The target is the small subunit of phosphomevalonate dehydratase, and the binder is an antibody Fv, numbered sequentially along each of its chains, VH and VL. All structures and binding effects here are predicted by computation; none was measured.

Target sequence: MEIKGRSISKGIVEGEALVSHKPISFLGGVNKEGIVVDRESDIYGKSIKDRILVFPTGKGSTVGSYVIYALGRKGILKGIVNRECEPIVATGAILGRIPLVDNIDISKIETGDWVVLDGDKGIVKIYKRD

Starting design: VH: EVKLLESGPGLVQPSQTLSLTCTVSGFSLTHYSVSWVRQPPGKGLEWIAAISLIGNKKYNSALKSRLSINRDTSKSQVFLKMNSLQTEDTAIYFCTRGRSASSLRYWGPGTMVTVSS VL: DIQMTQSPPSLSASLGDKVTITCQASQDIRTHLAWYQQKPGKAPRQLIRYASTLALGTPSRFSGSGSGRDFSFSISNVASEDIASYYCLQARSLNTFGAGTKLEIK

Folding the sequences together gives this model.
Amino acid sequence: MEIKGRSISKGIVEGEALVSHKPISFLGGVNKEGIVVDRESDIYGKSIKDRILVFPTGKGSTVGSYVIYALGRKGILKGIVNRECEPIVATGAILGRIPLVDNIDISKIETGDWVVLDGDKGIVKIYKRD
Amino acid sequence: EVKLLESGPGLVQPSQTLSLTCTVSGFSLTHYSVSWVRQPPGKGLEWIAAISLIGNKKYNSALKSRLSINRDTSKSQVFLKMNSLQTEDTAIYFCTRGRSASSLRYWGPGTMVTVSS
Amino acid sequence: DIQMTQSPPSLSASLGDKVTITCQASQDIRTHLAWYQQKPGKAPRQLIRYASTLALGTPSRFSGSGSGRDFSFSISNVASEDIASYYCLQARSLNTFGAGTKLEIK
């Protein structure tokens, strides 16, 4: 399945999807090892490492851009797919060189799907488990 | 029908470079990854390299300095090169199809490579 | 790299027995583990994927369980056609096979 969205941050990556159906706060919600530590999150305790993180939109502090940037520099946050990207996430992704596509119907993506994220063309390809 | 078929030189000498080809049919290399796995006679399986559906290359860390994997998607072929062959590289070499985790499901029959002077 | 410790290296069983093989990962691999059967002179056949999901065509007497670091594979009602070597494979980070378990029938 191929879905056309909007390119926010360039680059092409692939990985297993981790899907949150709730907004994510990066400051205070994701630690520097990439573990989701927000107890209100539907992915609490999960690791974003080696995954394509799929969520509707960001929330919380503007300092969240620096958390995203740091996670990208460490190679922990591999790629982002959003329903609608907000400026904090976009800024962090661009500076952290994390590929990001938004305007995606994220209900089409399940945790465990293999995702090819083309941030250059604004395309998300979804491969269900084999 | 998904098929993979390995081809290679059979017999090679130490210090030479091994060149293997995996020819695939029944699927596109742009939709699936291909891995190389080897098995020395009487021994276990060893994963050695993969090329992903978008062309990302992965190598077994112990062998990485001697390995190169490439593909030609228009010819449905995947290539493996291994430099500086030693007798310990004697093995059956398999190619196998994957895409997601835990997914080396389709295998070729393997090709025997003997490294001997 | 992730190491896989598979036990035992060999098994001898009678027809109808239940046998169990284990694999331990050096770090958390979630459920990114598969089990393979290999008969002499043949390519490996995938029996189980995602630790516990039977691959297409796998008889129901085969089962797998586990998550994280500790995994088990069992054959109930062992039959003569089950004479083979069995391998686990982790696919969380690169790929690593266990050392294998040779099953023989007495």

The site combines strand residues (Ile12, Val13, Glu14, Glu16, Trp114, Val116 and Tyr127) with charged loops that carry Asp50, Arg51, Arg129 and Asp130. Binder residues are marked VH or VL, and unmarked ones belong to the target. Each variant is built from the current lead, the best design so far, and compared with it.

## Variant 1: CDR-H3

What happens on changing VH serine 102 to glycine?

Result: Predicted binding is stronger, and this variant becomes the current lead. Neither residue touches the target steadily, so contacts do not explain the gain. Glycine may let the loop settle more comfortably.

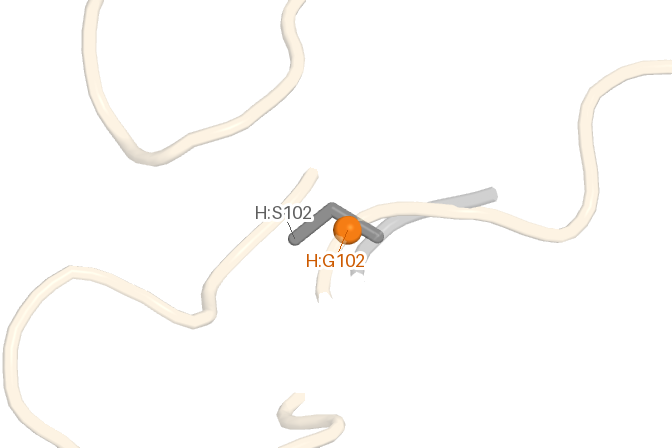
VH serine 102 to glycine, old side chain gray and new orange, with no target residue (blue in close-ups) near enough to draw. Here and below, any dashes link polar atoms that lie close in one sampled model; a bond that most other predictions lack is treated as absent in the text.

## Variant 2: CDR-H3, L1 and L3

What if we change VH glycine 102 to leucine, with VL arginine 30 to asparagine, histidine 32 to tyrosine and arginine 92 to glutamine?

Result: The modelled interaction gets weaker. The arginines' salt bridges to Glu16 and Asp50 disappear, and VL Tyr32 hydrogen-bonds to Arg51 where histidine bonded to Glu16. The pose shifts and VH Leu53 leaves Val116, so the cost may extend beyond the substituted positions.

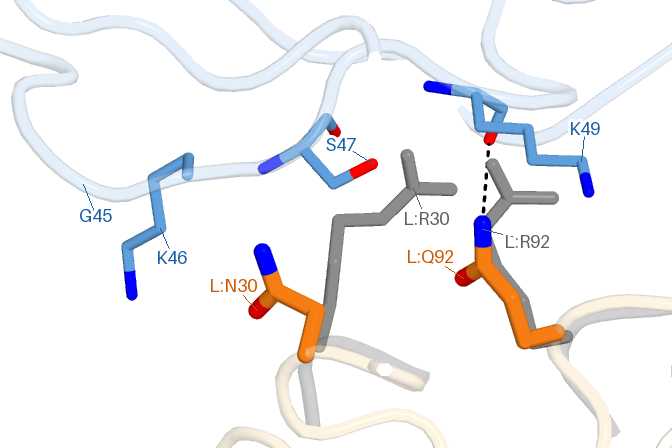
VL arginine 30 to asparagine and arginine 92 to glutamine near Gly45, Lys46, Ser47 and Lys49, with the old binder laid onto the new pose.

## Variant 3: CDR-H2, H3, L2 and L3

How does the design respond to VH asparagine 56 to serine and serine 100 to glycine, plus VL tyrosine 50 to lysine and arginine 92 to phenylalanine?

Result: Predicted binding is much weaker. VL Tyr50 lay against Arg129, and lysine puts a like charge there. VH Ser56 loses the hydrogen bond to Glu14, and VL Phe92 gives up the Asp50 salt bridge. Any of these could contribute.

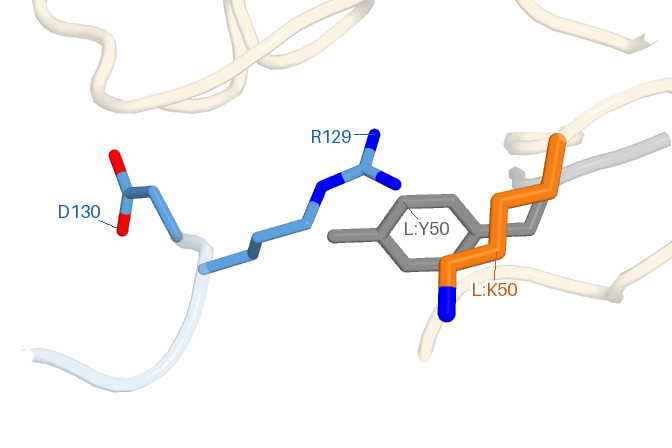
VL tyrosine 50 to lysine beside Arg129 and Asp130.

## Variant 4: CDR-H1 and H2

What follows from VH tyrosine 32 to proline and leucine 53 to serine?

Result: The pair is computed to be strongly unfavorable, and no reliable binding arrangement emerges. VH Leu53 rested on Val116 and Tyr127, a hydrophobic surface that small, polar serine would cover poorly. VH Tyr32 only grazed Asp130, but proline could distort its loop.

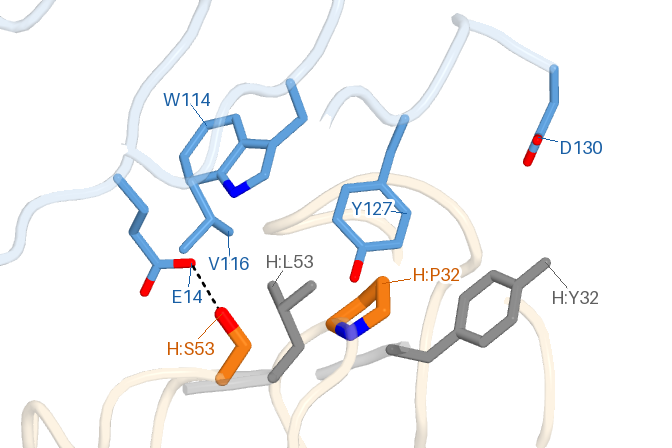
VH leucine 53 to serine and tyrosine 32 to proline, with Trp114, Val116, Tyr127 and Asp130.

## Variant 5: CDR-H3 and L1

What about VH arginine 99 to glutamine, with VL arginine 30 to glutamate, threonine 31 to aspartate and histidine 32 to asparagine?

Result: Predicted binding is essentially unchanged, and the current lead stays. VL Glu30 trades a salt bridge with Glu16 for one with Arg51, previously a like-charged neighbor, and VL Asp31 pairs with Arg129. However, VH Gln99 loses arginine's contacts with Trp114, Tyr127 and Lys128, and VL Asn32 drops the hydrogen bond to Glu16. Gains and losses may cancel.

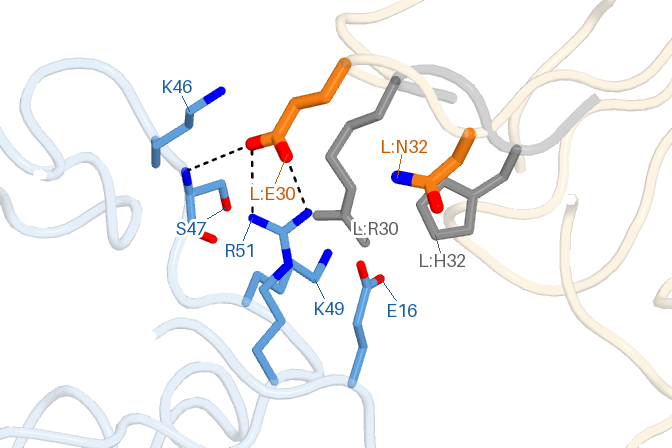
VL arginine 30 to glutamate and histidine 32 to asparagine, near Glu16 and Arg51.

## Variant 6: The VH loops

What is the effect of VH tyrosine 32 to asparagine, isoleucine 54 to leucine, arginine 99 to isoleucine and serine 100 to arginine?

Result: This set is predicted to diminish binding. VH Leu54 adds contact with Ile12 and Val13, and VH Arg100 reaches Trp114 and the Gly112 backbone. Yet VH Ile99 makes no lasting contact, and VH Arg97 loses its Asp130 salt bridge. The new contacts apparently fail to compensate.

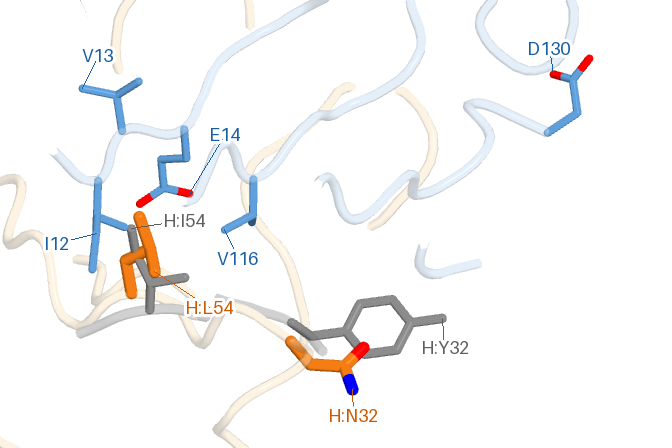
VH isoleucine 54 to leucine and tyrosine 32 to asparagine, with Ile12, Val13, Glu14, Val116 and Asp130.

## Variant 7: CDR-H2, H3 and L2

How do VH leucine 53 to isoleucine, arginine 99 to lysine and serine 100 to alanine fare alongside VL tyrosine 50 to phenylalanine?

Result: The modelled interaction gets weaker. VH Ile53 and VL Phe50 keep their predecessors' partners. VH Lys99 still meets Tyr127 but loses Trp114 and the Lys128 backbone, and the VH Arg97 bridge to Asp130 breaks. Arginine's flat guanidinium group may suit this aromatic patch better than lysine's amine, though that change is not tested alone.

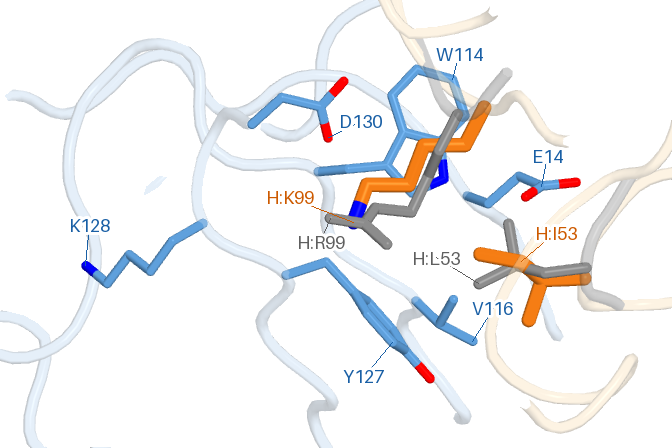
VH leucine 53 to isoleucine and arginine 99 to lysine, with Trp114, Val116, Tyr127 and Lys128.

## Variant 8: CDR-H1, H2 and L1

What if we combine VH histidine 31 to aspartate, serine 52 to alanine and asparagine 56 to threonine with VL threonine 31 to aspartate?

Result: The combination is predicted to boost binding, and all four substitutions enter the current lead. VH Asp31 adds a hydrogen bond to Tyr127, which histidine only leaned on, and VL Asp31 forms a salt bridge with Arg129.

VH Ala52 gives up its hydrogen bond to Glu14, but VH Thr56 keeps one and the VH Leu53 backbone gains one. VH Ile54 spreads onto Ile12 and Val13. Together these seem to outweigh the lost salt bridges from VH Arg97 and VL Arg92.

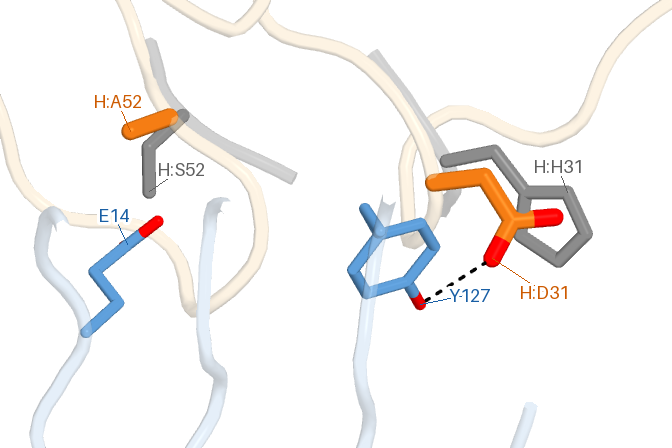
VH histidine 31 to aspartate and serine 52 to alanine, with Tyr127 and Glu14.

## Variant 9: CDR-H2, H3 and L1

What comes of VH isoleucine 54 to arginine, glycine 55 to histidine and arginine 99 to leucine, plus VL histidine 32 to tyrosine?

Result: Predicted binding is far weaker, with no dependable pose to inspect. Arginine brings charge to the largely hydrophobic spot that VH Ile54 filled, and histidine may crowd the turn. Leucine cannot reproduce the salt bridge VH Arg99 now makes with Asp130. The causes cannot be separated.

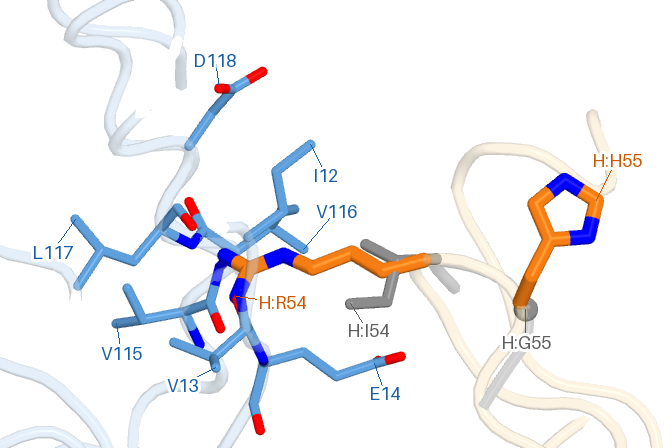
VH isoleucine 54 to arginine and glycine 55 to histidine, laid onto the earlier pose near Ile12, Val13, Glu14 and Val116.

## Variant 10: CDR-H1

What does VH aspartate 31 to asparagine do?

Result: The substitution is computed to be unfavorable. Both residues touch and hydrogen-bond to Tyr127, so the local contacts offer no explanation. A charged carboxylate may accept that bond more strongly than a neutral amide.

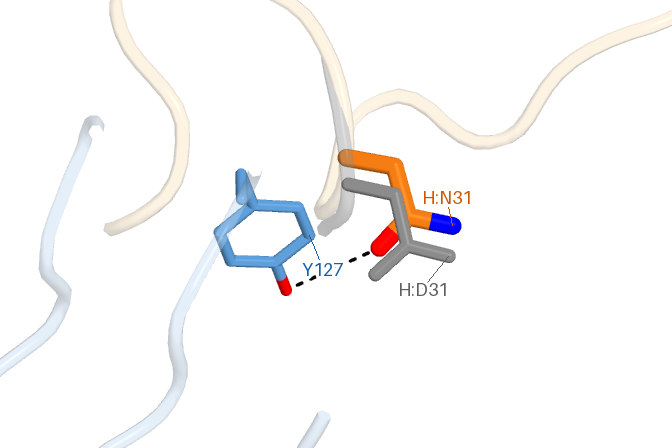
VH aspartate 31 to asparagine beside Tyr127.

## Variant 11: CDR-H2 and L2

What happens with VH isoleucine 54 to glycine and VL tyrosine 50 to valine?

Result: The modelled interaction gets much weaker. VH Gly54 keeps the backbone hydrogen bond to Glu14 but has no side chain to cover Ile12, Val13 and Val116. VL Val50 scarcely reaches Arg129. New backbone bonds to Glu14 from VH Gly55 and Thr56 apparently cannot replace the lost packing.

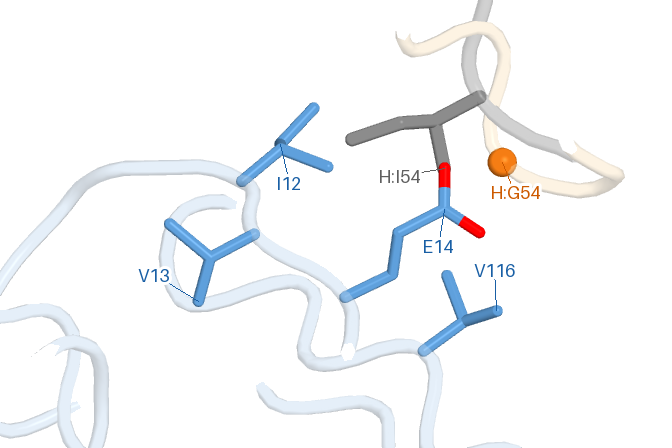
VH isoleucine 54 to glycine, with Ile12, Val13, Glu14 and Val116.

## Variant 12: CDR-H2 and L1

How about VH alanine 52 to serine and isoleucine 54 to leucine, with VL arginine 30 and histidine 32 each to asparagine?

Result: Predicted binding is weaker. VH Ser52 regains its hydrogen bond to Glu14, but the backbones of VH 53 and 54 lose theirs, and VH Leu53 slips off Val116. VL Asn32 still bonds to Glu16, while VL Asn30 exchanges the Glu16 salt bridge for a hydrogen bond to Lys46. CDR-H2 may sit less snugly.

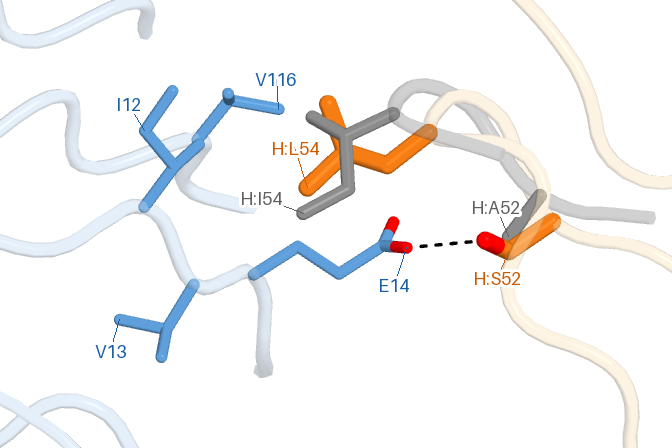
VH isoleucine 54 to leucine and alanine 52 to serine, with Ile12, Val13, Glu14 and Val116.

## Variant 13: CDR-H2

What is the outcome of VH isoleucine 54 to methionine?

Result: This substitution alone is predicted to diminish binding sharply. Methionine still touches Ile12, Val13 and Glu14 but misses Val116, and VH Thr56 loses its hydrogen bond to Glu14. Being hydrophobic seems insufficient here: isoleucine's compact, branched shape probably both fills the site and positions the loop.

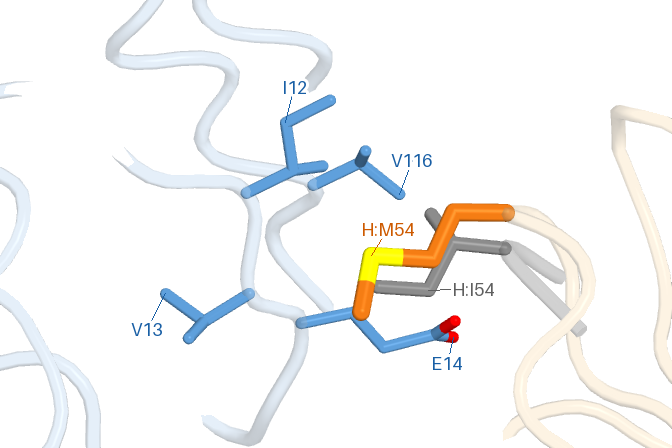
VH isoleucine 54 to methionine, with Ile12, Val13, Glu14 and Val116.

## Variant 14: CDR-H3 and L1

What if we pair VH serine 103 to asparagine with VL arginine 30 to glutamate?

Result: Predicted binding is much stronger, and both substitutions join the current lead. Where serine only brushed Asp130, VH Asn103 hydrogen-bonds to its side chain and backbone, and VH Ser100 also bonds to that backbone. VL Glu30 gives up Glu16 but turns repulsion from Arg51 into a salt bridge. It did likewise in variant 5, where other losses may have masked a benefit. Neither substitution is tested alone, so they share the credit.

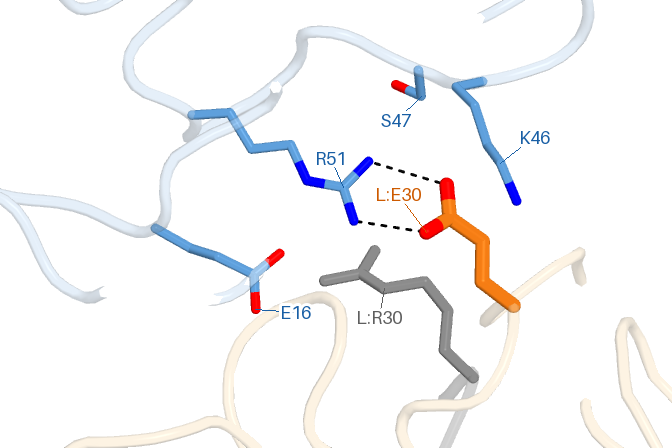
VL arginine 30 to glutamate, with Glu16, Lys46, Ser47 and Arg51.

## Variant 15: CDR-L3

What does VL arginine 92 to glutamine do on its own?

Result: The modelled interaction stays about the same, and the current lead is kept. Arginine bonded to the backbones of Ser47 and Lys49 but sat against like-charged Arg51. Glutamine sheds both the bonds and the repulsion, while VH Lys58 gains a salt bridge with Asp50. These effects may balance.

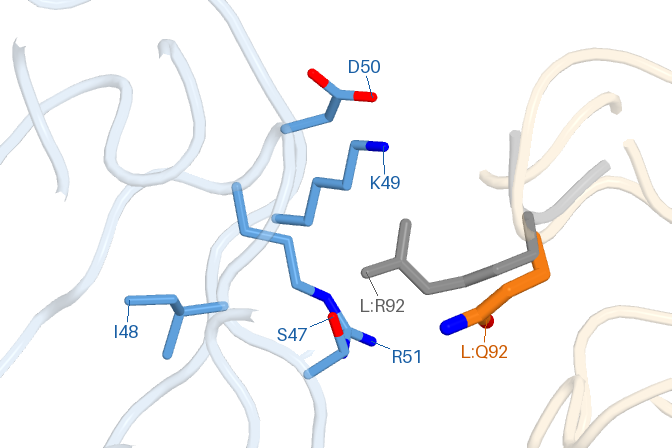
VL arginine 92 to glutamine, near Ser47, Lys49, Asp50 and Arg51.

## What this target wants

The best design is variant 14, with a confidently modelled interface and far stronger predicted binding than the start. It carries VH Asp31, Ala52, Thr56, Gly102 and Asn103, and VL Glu30 and Asp31.

Final design: VH: EVKLLESGPGLVQPSQTLSLTCTVSGFSLTDYSVSWVRQPPGKGLEWIAAIALIGTKKYNSALKSRLSINRDTSKSQVFLKMNSLQTEDTAIYFCTRGRSAGNLRYWGPGTMVTVSS VL: DIQMTQSPPSLSASLGDKVTITCQASQDIEDHLAWYQQKPGKAPRQLIRYASTLALGTPSRFSGSGSGRDFSFSISNVASEDIASYYCLQARSLNTFGAGTKLEIK

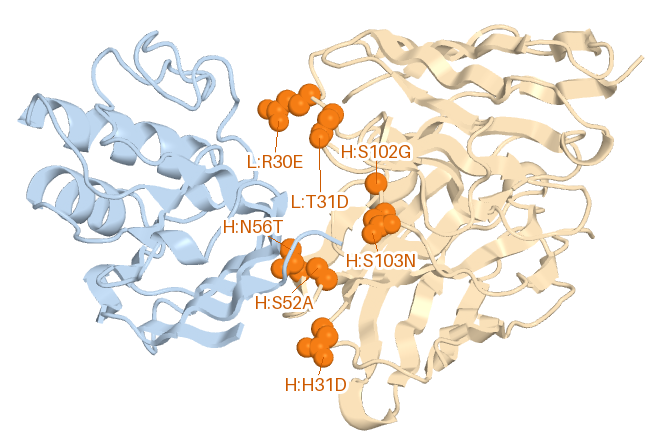
The final complex, target pale blue and binder pale orange, with side chains that differ from the start as orange spheres.

The predictions favor branched hydrophobic side chains on the strands: VH Leu53 against Trp114, Val116 and Tyr127, and especially VH Ile54 across Ile12, Val13 and Val116. Their backbones and VH Thr56 hydrogen-bond to Glu14. At Tyr127, VH 31 does better as aspartate than as asparagine, and small glycine suits VH 102.

Around that core, the favored design matches charges and hydrogen-bond partners, though this evidence comes from combined substitutions. Acidic VL 30 and 31 face Arg51 and Arg129, and VL His32 bonds to Glu16. VH Arg99 spans Trp114, Tyr127 and Asp130, VL Tyr50 lies along Arg129, and VH Ser100 and Asn103 hold Asp130. VL 92 accepts arginine or glutamine.

The predictions argue against replacing VH Ile54, even with another hydrophobic residue. Less directly, they discourage shrinking VH 53 or VL 50, putting proline at VH 32, and placing positive charge beside Arg129.